# Editing a minibinder against D-dopachrome decarboxylase

The binder covers a patch of D-dopachrome decarboxylase made of loops and helical segments, where exposed backbone lies among charged and hydrophobic side chains. It is a 76-residue minibinder that meets this surface with two helices and a loop.

Target sequence: MPFVELDTSLPAGRVPAGLEKRLCAATAAILSKPEDRVNVTVRSGLAMVVNGSAEPSAQLLVSSIGVVGTAEENRGHSARFFEFLTKELDLAEDRIMIRFFPLERWQIGKKGTVMTFL

Starting binder: GPSPAQVRRAFRSLDDIVRAAREENRRRGRPLSPRELGALIRRRARILLVFDFNFSPRDAERVMARFFRELARRSQ

Structure prediction before any mutation:
């Protein structure tokens, strides 16, 4: 159950149409998960400072059970997400940061309970 | 197959499944038998390993067998 959140200072009009669906598909491929198990949010027009600069930037938060955990795993994910983001957003690599957040089943609420019991 | 680091992370999640299932069972009006509880735990463990950790079904069974062997050792 991956959750992906993209924050960018790019105004909404400069975010490519359909990015949320393409990010969903990219995440599914990168994490080897069914696309219908991926959750994506895209937030644009944000006030952001990255490396002391207010120039256009993006931050991605990737949260998942199991596959977001080791440095080796996350290094591989990072490379593929950077390739996707630089192309889609037309941003240099030094204007993009990614955070990986491992989740446990007890940290995901679903159906009024947590995934531990489902 | 799964790396040692992936297996260690999987074991922590499996411990959570066991602990939660035992707690849930203690709160039941009619507790599950040891056999029934074990079956429930193994079902949830298999789901975790295959669908969350992307282990093959074969690797998931090997990891489960190792986990439950180690769990049994700790209870002695």
């Amino acid at each position: 159950m991956p959750f992906v959140e993209l924050d960018t200072s790019l105004p909404a009009g400069r975010v490519p149409a359909g990015l949320e669906k393409r990010l969903c598909a990219a995440t599914a491929a990168i994490l080897s998960k069914p696309e219908d198990r991926v959750n994506v949010t895209v937030r644009s027009g944000l006030a952001m400072v990255v490396n002391g600069s207010a120039e256009p930037s993006a931050q991605l938060l990737v949260s998942s059970i199991g596959v977001v955990g080791t440095a080796e795993e996350n290094r591989g994910h990072s490379a593929r997400f950077f390739e996707f983001l630089t192309k889609e957003l037309d941003l240099a690599e030094d204007r993009i940061m990614i955070r990986f957040f491992p989740l446990e089943r007890w940290q995901i609420g679903k159906k009024g309970t947590v995934m531990t019991f489902l | 197959g799964p790396s040692p680091a992936q297996v260690r992370r999987a074991f922590r999640s499996l411990d959570d499944i066991v602990r939660a299932a035992r707690e849930e069972n203690r709160r039941r009006g009619r507790p599950l038998s040891p056999r029934e509880l074990g079956a429930l735990i193994r079902r949830r463990a298999r789901i975790l390993l295959v669908f969350d950790f992307n282990f093959s079904p074969r690797d998931a069974e090997r990891v489960m067998a190792r986990f439950f062997r180690e769990l049994a050792r700790r209870s002695q």

All structures and binding changes come from a prediction model and its scoring of the interface, not from experiments. Each candidate is made from the incumbent, the best design so far, and compared with it.

## R9M + R44K

Predicted affinity falls sharply with R9M + R44K. In the starting binder, Arg9 on helix 1 hydrogen-bonds to the backbone of target Gly66 and rests against Gly69, while binder Arg44 on helix 2 lies against target Phe117. The candidate cannot be placed reliably, and the effects of its edits cannot be separated.

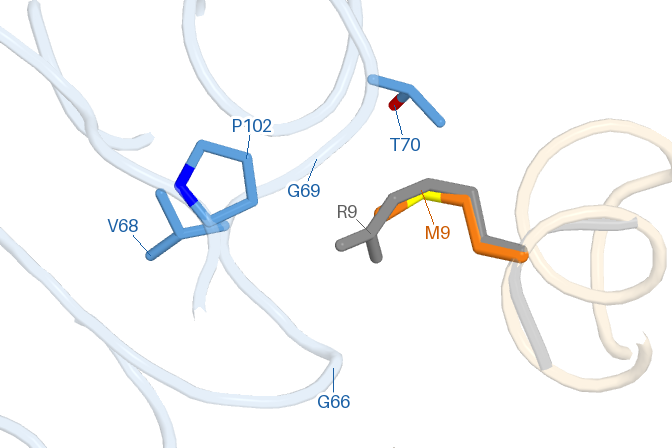
R9M is overlaid on the incumbent near target Gly66 and Gly69, with the old side chain gray, the new one orange and target residues blue. These views use one predicted model apiece and draw its polar contacts as dashes; a bond that most other predictions lack is treated as absent in the text.

## R9I

R9I alone is predicted to be very harmful, and the binding position becomes uncertain. Isoleucine's side chain cannot hydrogen-bond to target Gly66, which suggests that a branched hydrocarbon suits this exposed backbone poorly.

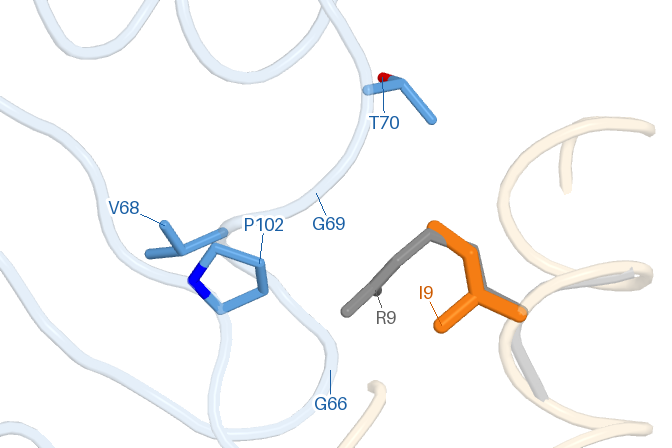
R9I is overlaid on the incumbent beside target Gly66, Val68 and Gly69.

## E24K + F53H

The E24K + F53H candidate is far inferior by the score, with no dependable placement. Binder Glu24 on helix 1 contacts target Phe117, and binder Phe53 on helix 2 covers target Gly66. Either the charge reversal or the smaller, more polar ring could be responsible.

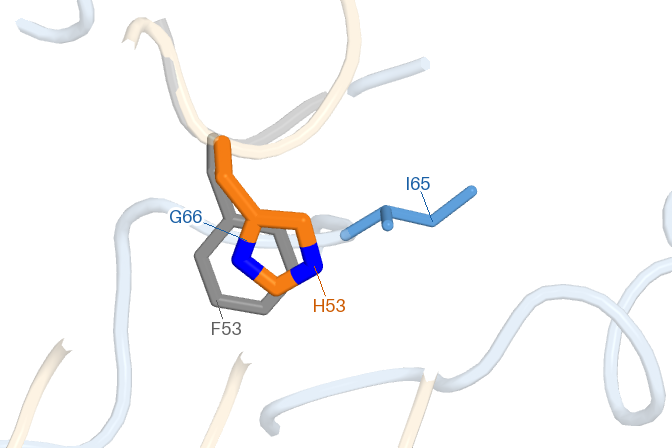
F53H is shown with target Ile65 and Gly66.

## R9L + S13R

R9L + S13R is expected to give a much weaker binder. Leucine removes the group that bonds to target Gly66, and arginine replaces a small helix 1 serine bonded to target Glu104. Arginine could in principle pair with that glutamate, but no reliable complex emerges to support this.

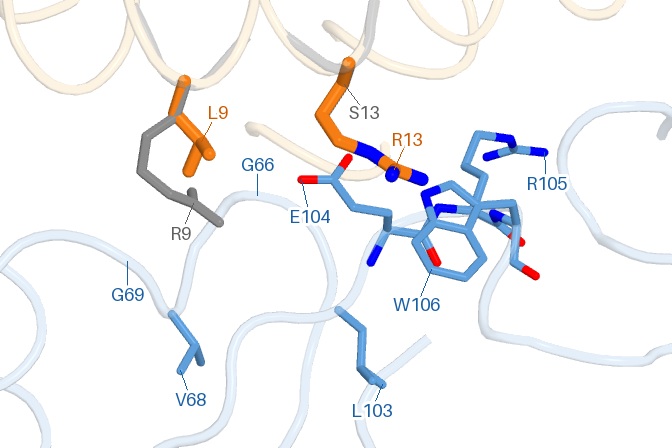
R9L + S13R is overlaid on the incumbent near target Gly66, Gly69 and Glu104.

## R9K + R44K

With R9K + R44K, predicted affinity drops steeply and the docking is unresolved. Both lysines keep the positive charge, so charge alone apparently cannot replace arginine in at least one of its roles, beside target Gly66 or against Phe117.

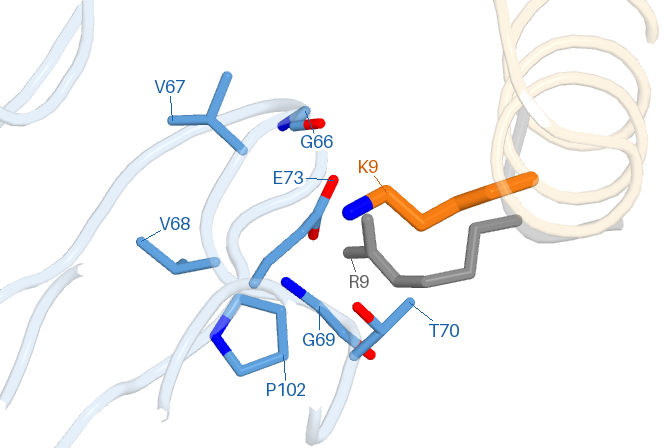
R9K is shown among target Gly66, Gly69 and Glu73.

## R9Y + F53S

R9Y + F53S is predicted to be strongly harmful. Tyrosine puts a rigid ring where arginine meets the target backbone, and serine removes the ring covering target Gly66. Without a trustworthy pose, either explanation remains possible, and the starting design is still the incumbent.

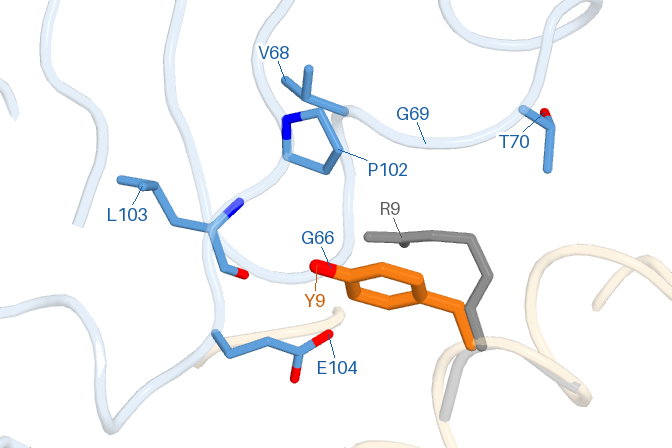
R9Y is overlaid on the incumbent beside target Gly66, Gly69 and Pro102.

## E24Q + F51Q

Predicted affinity rises with E24Q + F51Q, and both edits are carried forward. Binder Gln24 keeps the contact with target Phe117, and binder Gln51 on helix 2 keeps the backbone hydrogen bond to target Lys33, which needs no aromatic ring. Elsewhere, binder Arg9 gains a salt bridge to target Glu73. That may contribute, but the edited positions' own contacts do not explain the gain.

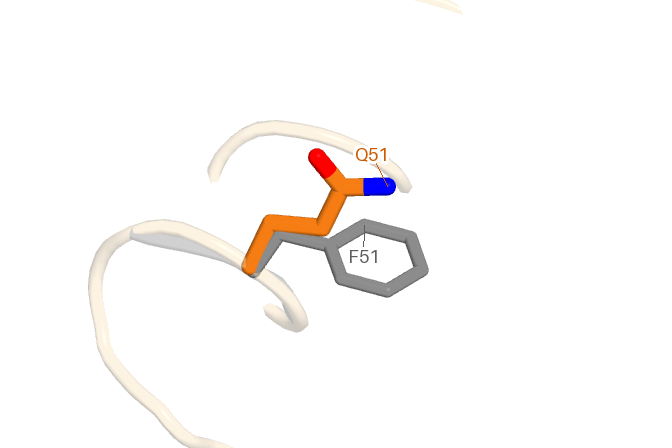
F51Q is shown with no target residue close enough to draw.

## D52I

D52I is far inferior by the score and leaves the complex uncertain. Binder Asp52 on helix 2 forms a salt bridge with target Arg105, sits against Ile65 and bonds through its backbone to Lys33. Isoleucine might suit target Ile65, but losing the charge pair probably outweighs any such benefit.

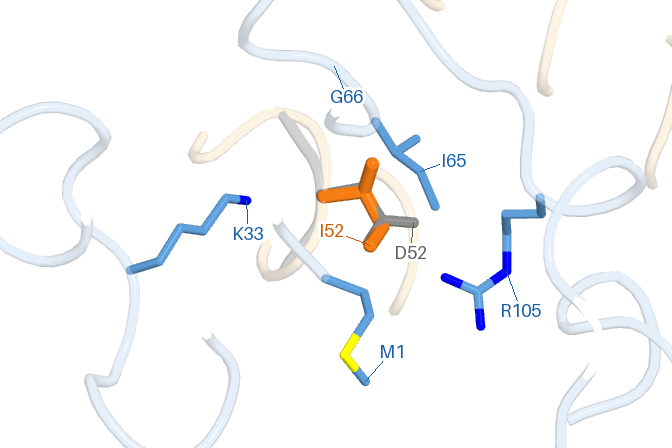
D52I is overlaid on the incumbent among target Lys33, Ile65 and Arg105.

## Q6E + Q24Y

Q6E + Q24Y is expected to bind much more weakly, and no convincing pose is found. Binder Gln6 on helix 1 hydrogen-bonds to target Glu73, so a glutamate there may be repelled. Tyrosine could also be too bulky beside target Phe117.

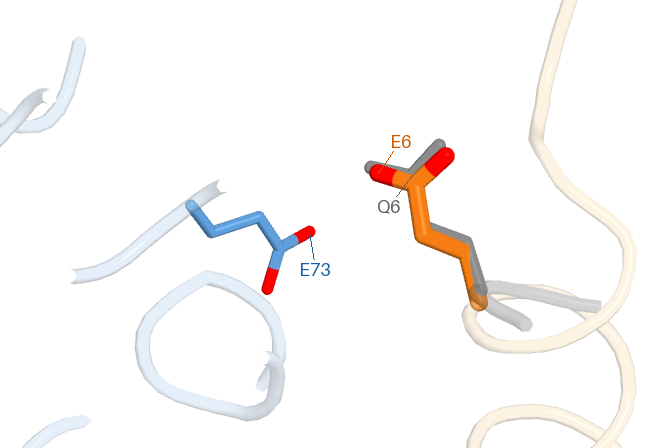
Q6E is shown with target Glu73.

## D16E + I47S

D16E + I47S is superior by the score and becomes the incumbent. On helix 1, Asp16 sits near the like charge of target Glu104, whereas Glu16 has no persistent target contact in this candidate. On helix 2, Ile47 only grazes target Arg105 and Leu118, whereas Ser47 hydrogen-bonds to that arginine. Reduced repulsion and the new bond are both plausible causes.

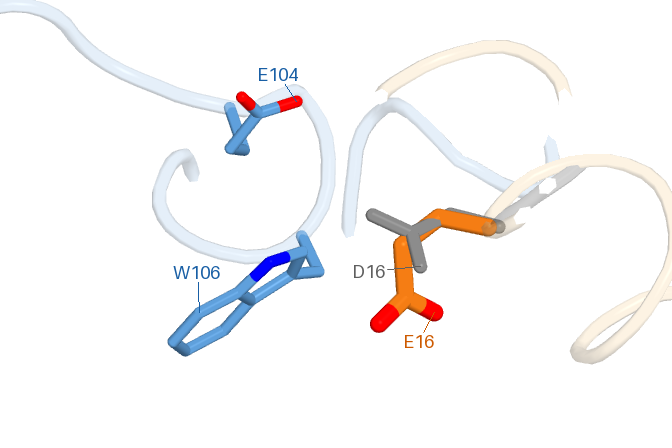
D16E is shown beside target Glu104 and Trp106.

## D52R

D52R causes a large fall in predicted affinity, with no reliable binding position. The edit replaces the acidic partner of target Arg105 with another positive charge. Together with D52I, it suggests that the aspartate's salt bridge anchors the interface.

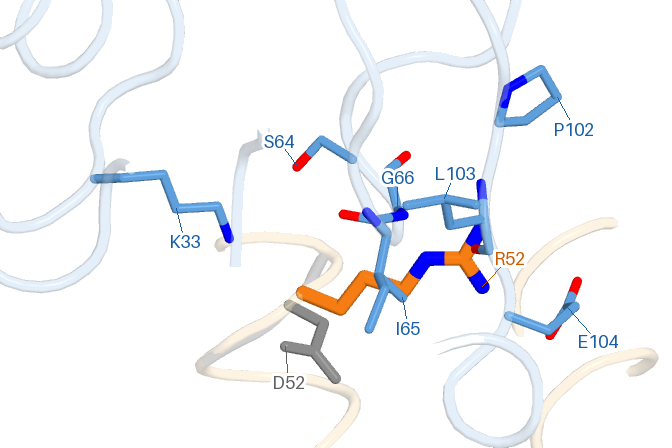
D52R is overlaid on the incumbent near target Lys33, Ile65 and Glu104.

## R9N

R9N is predicted to be helpful and is kept. Binder Arg9 gives up its contacts with target Gly66 and Gly69 and its salt bridge to Glu73, while the new asparagine hydrogen-bonds to the Gly69 backbone. Arginine is therefore dispensable in this incumbent. A compact polar amide may fit the loop well, although the earlier replacements belong to a different background.

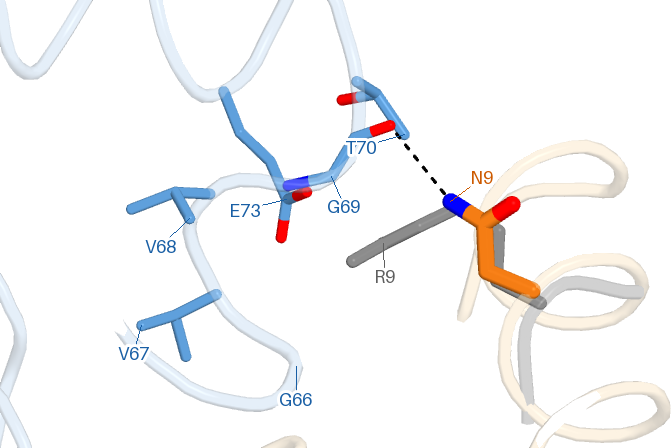
R9N is shown with target Gly66, Gly69 and Glu73.

## A20F + F53T

A20F + F53T is expected to be a far weaker binder and cannot be positioned with confidence. Binder Ala20 on helix 1 already touches target Phe117, so phenylalanine may crowd it. Threonine also removes the aromatic cover from target Gly66.

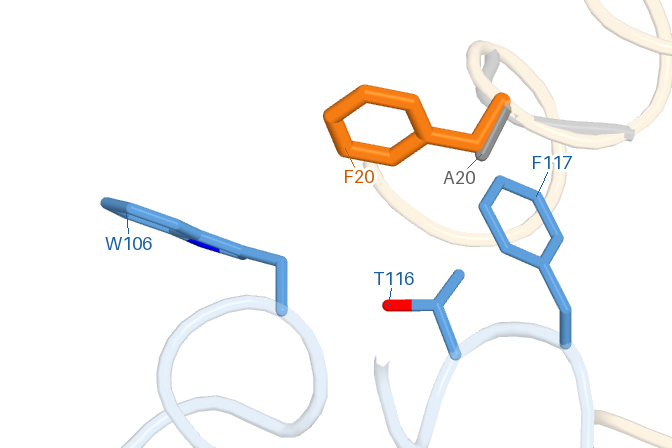
A20F is overlaid on the incumbent near target Trp106, Thr116 and Phe117.

## A21S

A21S raises predicted affinity and joins the incumbent. Neither alanine nor serine at this helix 1 position contacts the target consistently, and binder Asn9 loses its bond to target Gly69. The contacts do not account for the improvement.

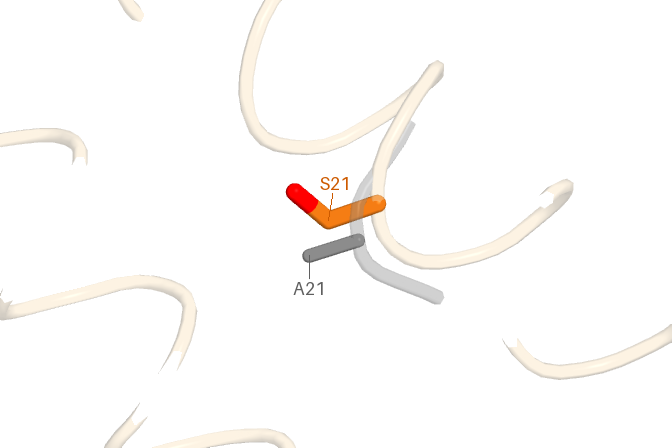
A21S is shown without target residues, as none lies near enough.

## E16D + F53V

E16D + F53V is inferior by the score. In the incumbent, binder Glu16 now lies against target Trp106; aspartate keeps that contact but again approaches the negative charge of target Glu104. Valine loses the contact with target Gly66 and only brushes Lys33 and Val67. Binder Asn9 regains its bond to target Gly69, while binder Gln6 loses its packing against target Glu73. Repulsion, poorer packing or both may explain the decline.

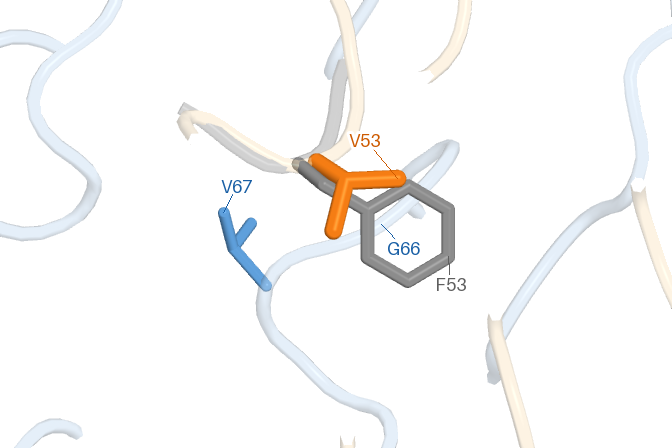
F53V is shown beside target Gly66 and Val67.

## Q6R + L48E

Predicted affinity falls greatly with Q6R + L48E. Binder Arg6 forms a salt bridge with target Glu73 in place of glutamine's hydrogen bond and packing. On helix 2, Glu48 keeps leucine's contact with target Arg105 but brings a negative charge near target Glu104. That repulsion may be the cost, though neither edit is tested alone.

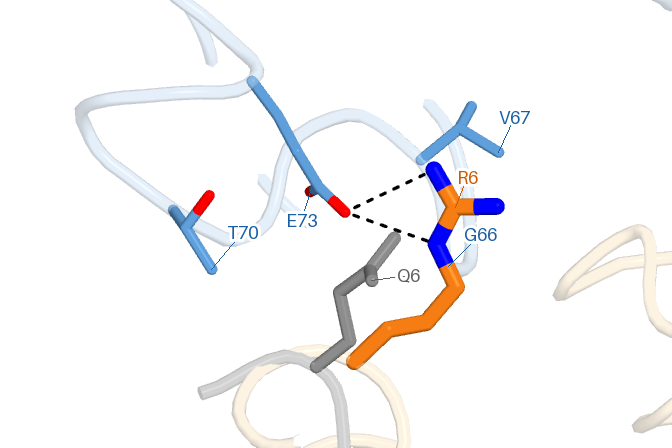
Q6R is shown with target Thr70 and Glu73.

## S13Y + S47E

S13Y + S47E is predicted to be very harmful. Binder Tyr13 trades serine's hydrogen bond to target Glu104 for one to the Leu103 backbone, and lies against target Ile65, Leu103 and Glu104. Binder Glu47 loses serine's hydrogen bonding to target Arg105 and hardly reaches it, despite the opposite charge. Binder Asn54 also loses contact with target Val67. The added packing apparently fails to offset these losses.

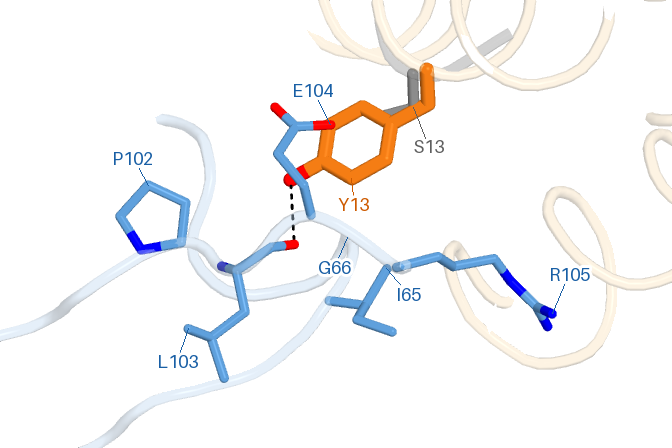
S13Y is shown among target Ile65, Leu103 and Glu104.

## R9N + D16E + A21S + E24Q + I47S + F51Q

The best design overall carries these edits. It is far superior to the start by the score, and its interface is predicted with confidence.

Final binder: GPSPAQVRNAFRSLDEIVRASREQNRRRGRPLSPRELGALIRRRARSLLVQDFNFSPRDAERVMARFFRELARRSQ

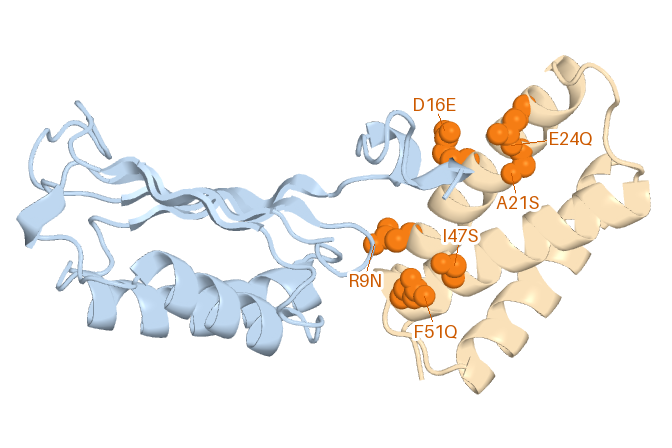
The final complex shows the target in pale blue and the binder in pale orange, with side chains that differ from the start as orange spheres.

## What the predictions favor

On binder helix 2, the predictions favor surrounding target Arg105 with an acidic Asp52, a small hydrogen-bonding Ser47 and a nonpolar Leu48. Aromatic Phe53 covers target Gly66, and every candidate replacing it fares worse, though always with another edit present. The backbones of binder Gln51 and Asp52 bond to target Lys33. So does the unedited loop residue Asn54, which also bonds to the backbone of target Leu31 and Ser32.

On helix 1, the favored pattern is a neutral amide, Gln6, at target Glu73; a small hydroxyl, Ser13, at target Glu104; and the longer acid, Glu16, against target Trp106. Binder Ala5 touches target Thr70, while binder Ala20 and Gln24 join Arg44 around target Phe117. Small polar residues are favored at binder positions 9 and 21, although neither holds a steady contact in the final complex.

The predictions most directly disfavor isoleucine at binder position 9 and a hydrophobic or positive residue at 52. Paired edits add more tentative warnings against acids close to target Glu73 or Glu104 and against bulky side chains at binder positions 13, 20 and 24.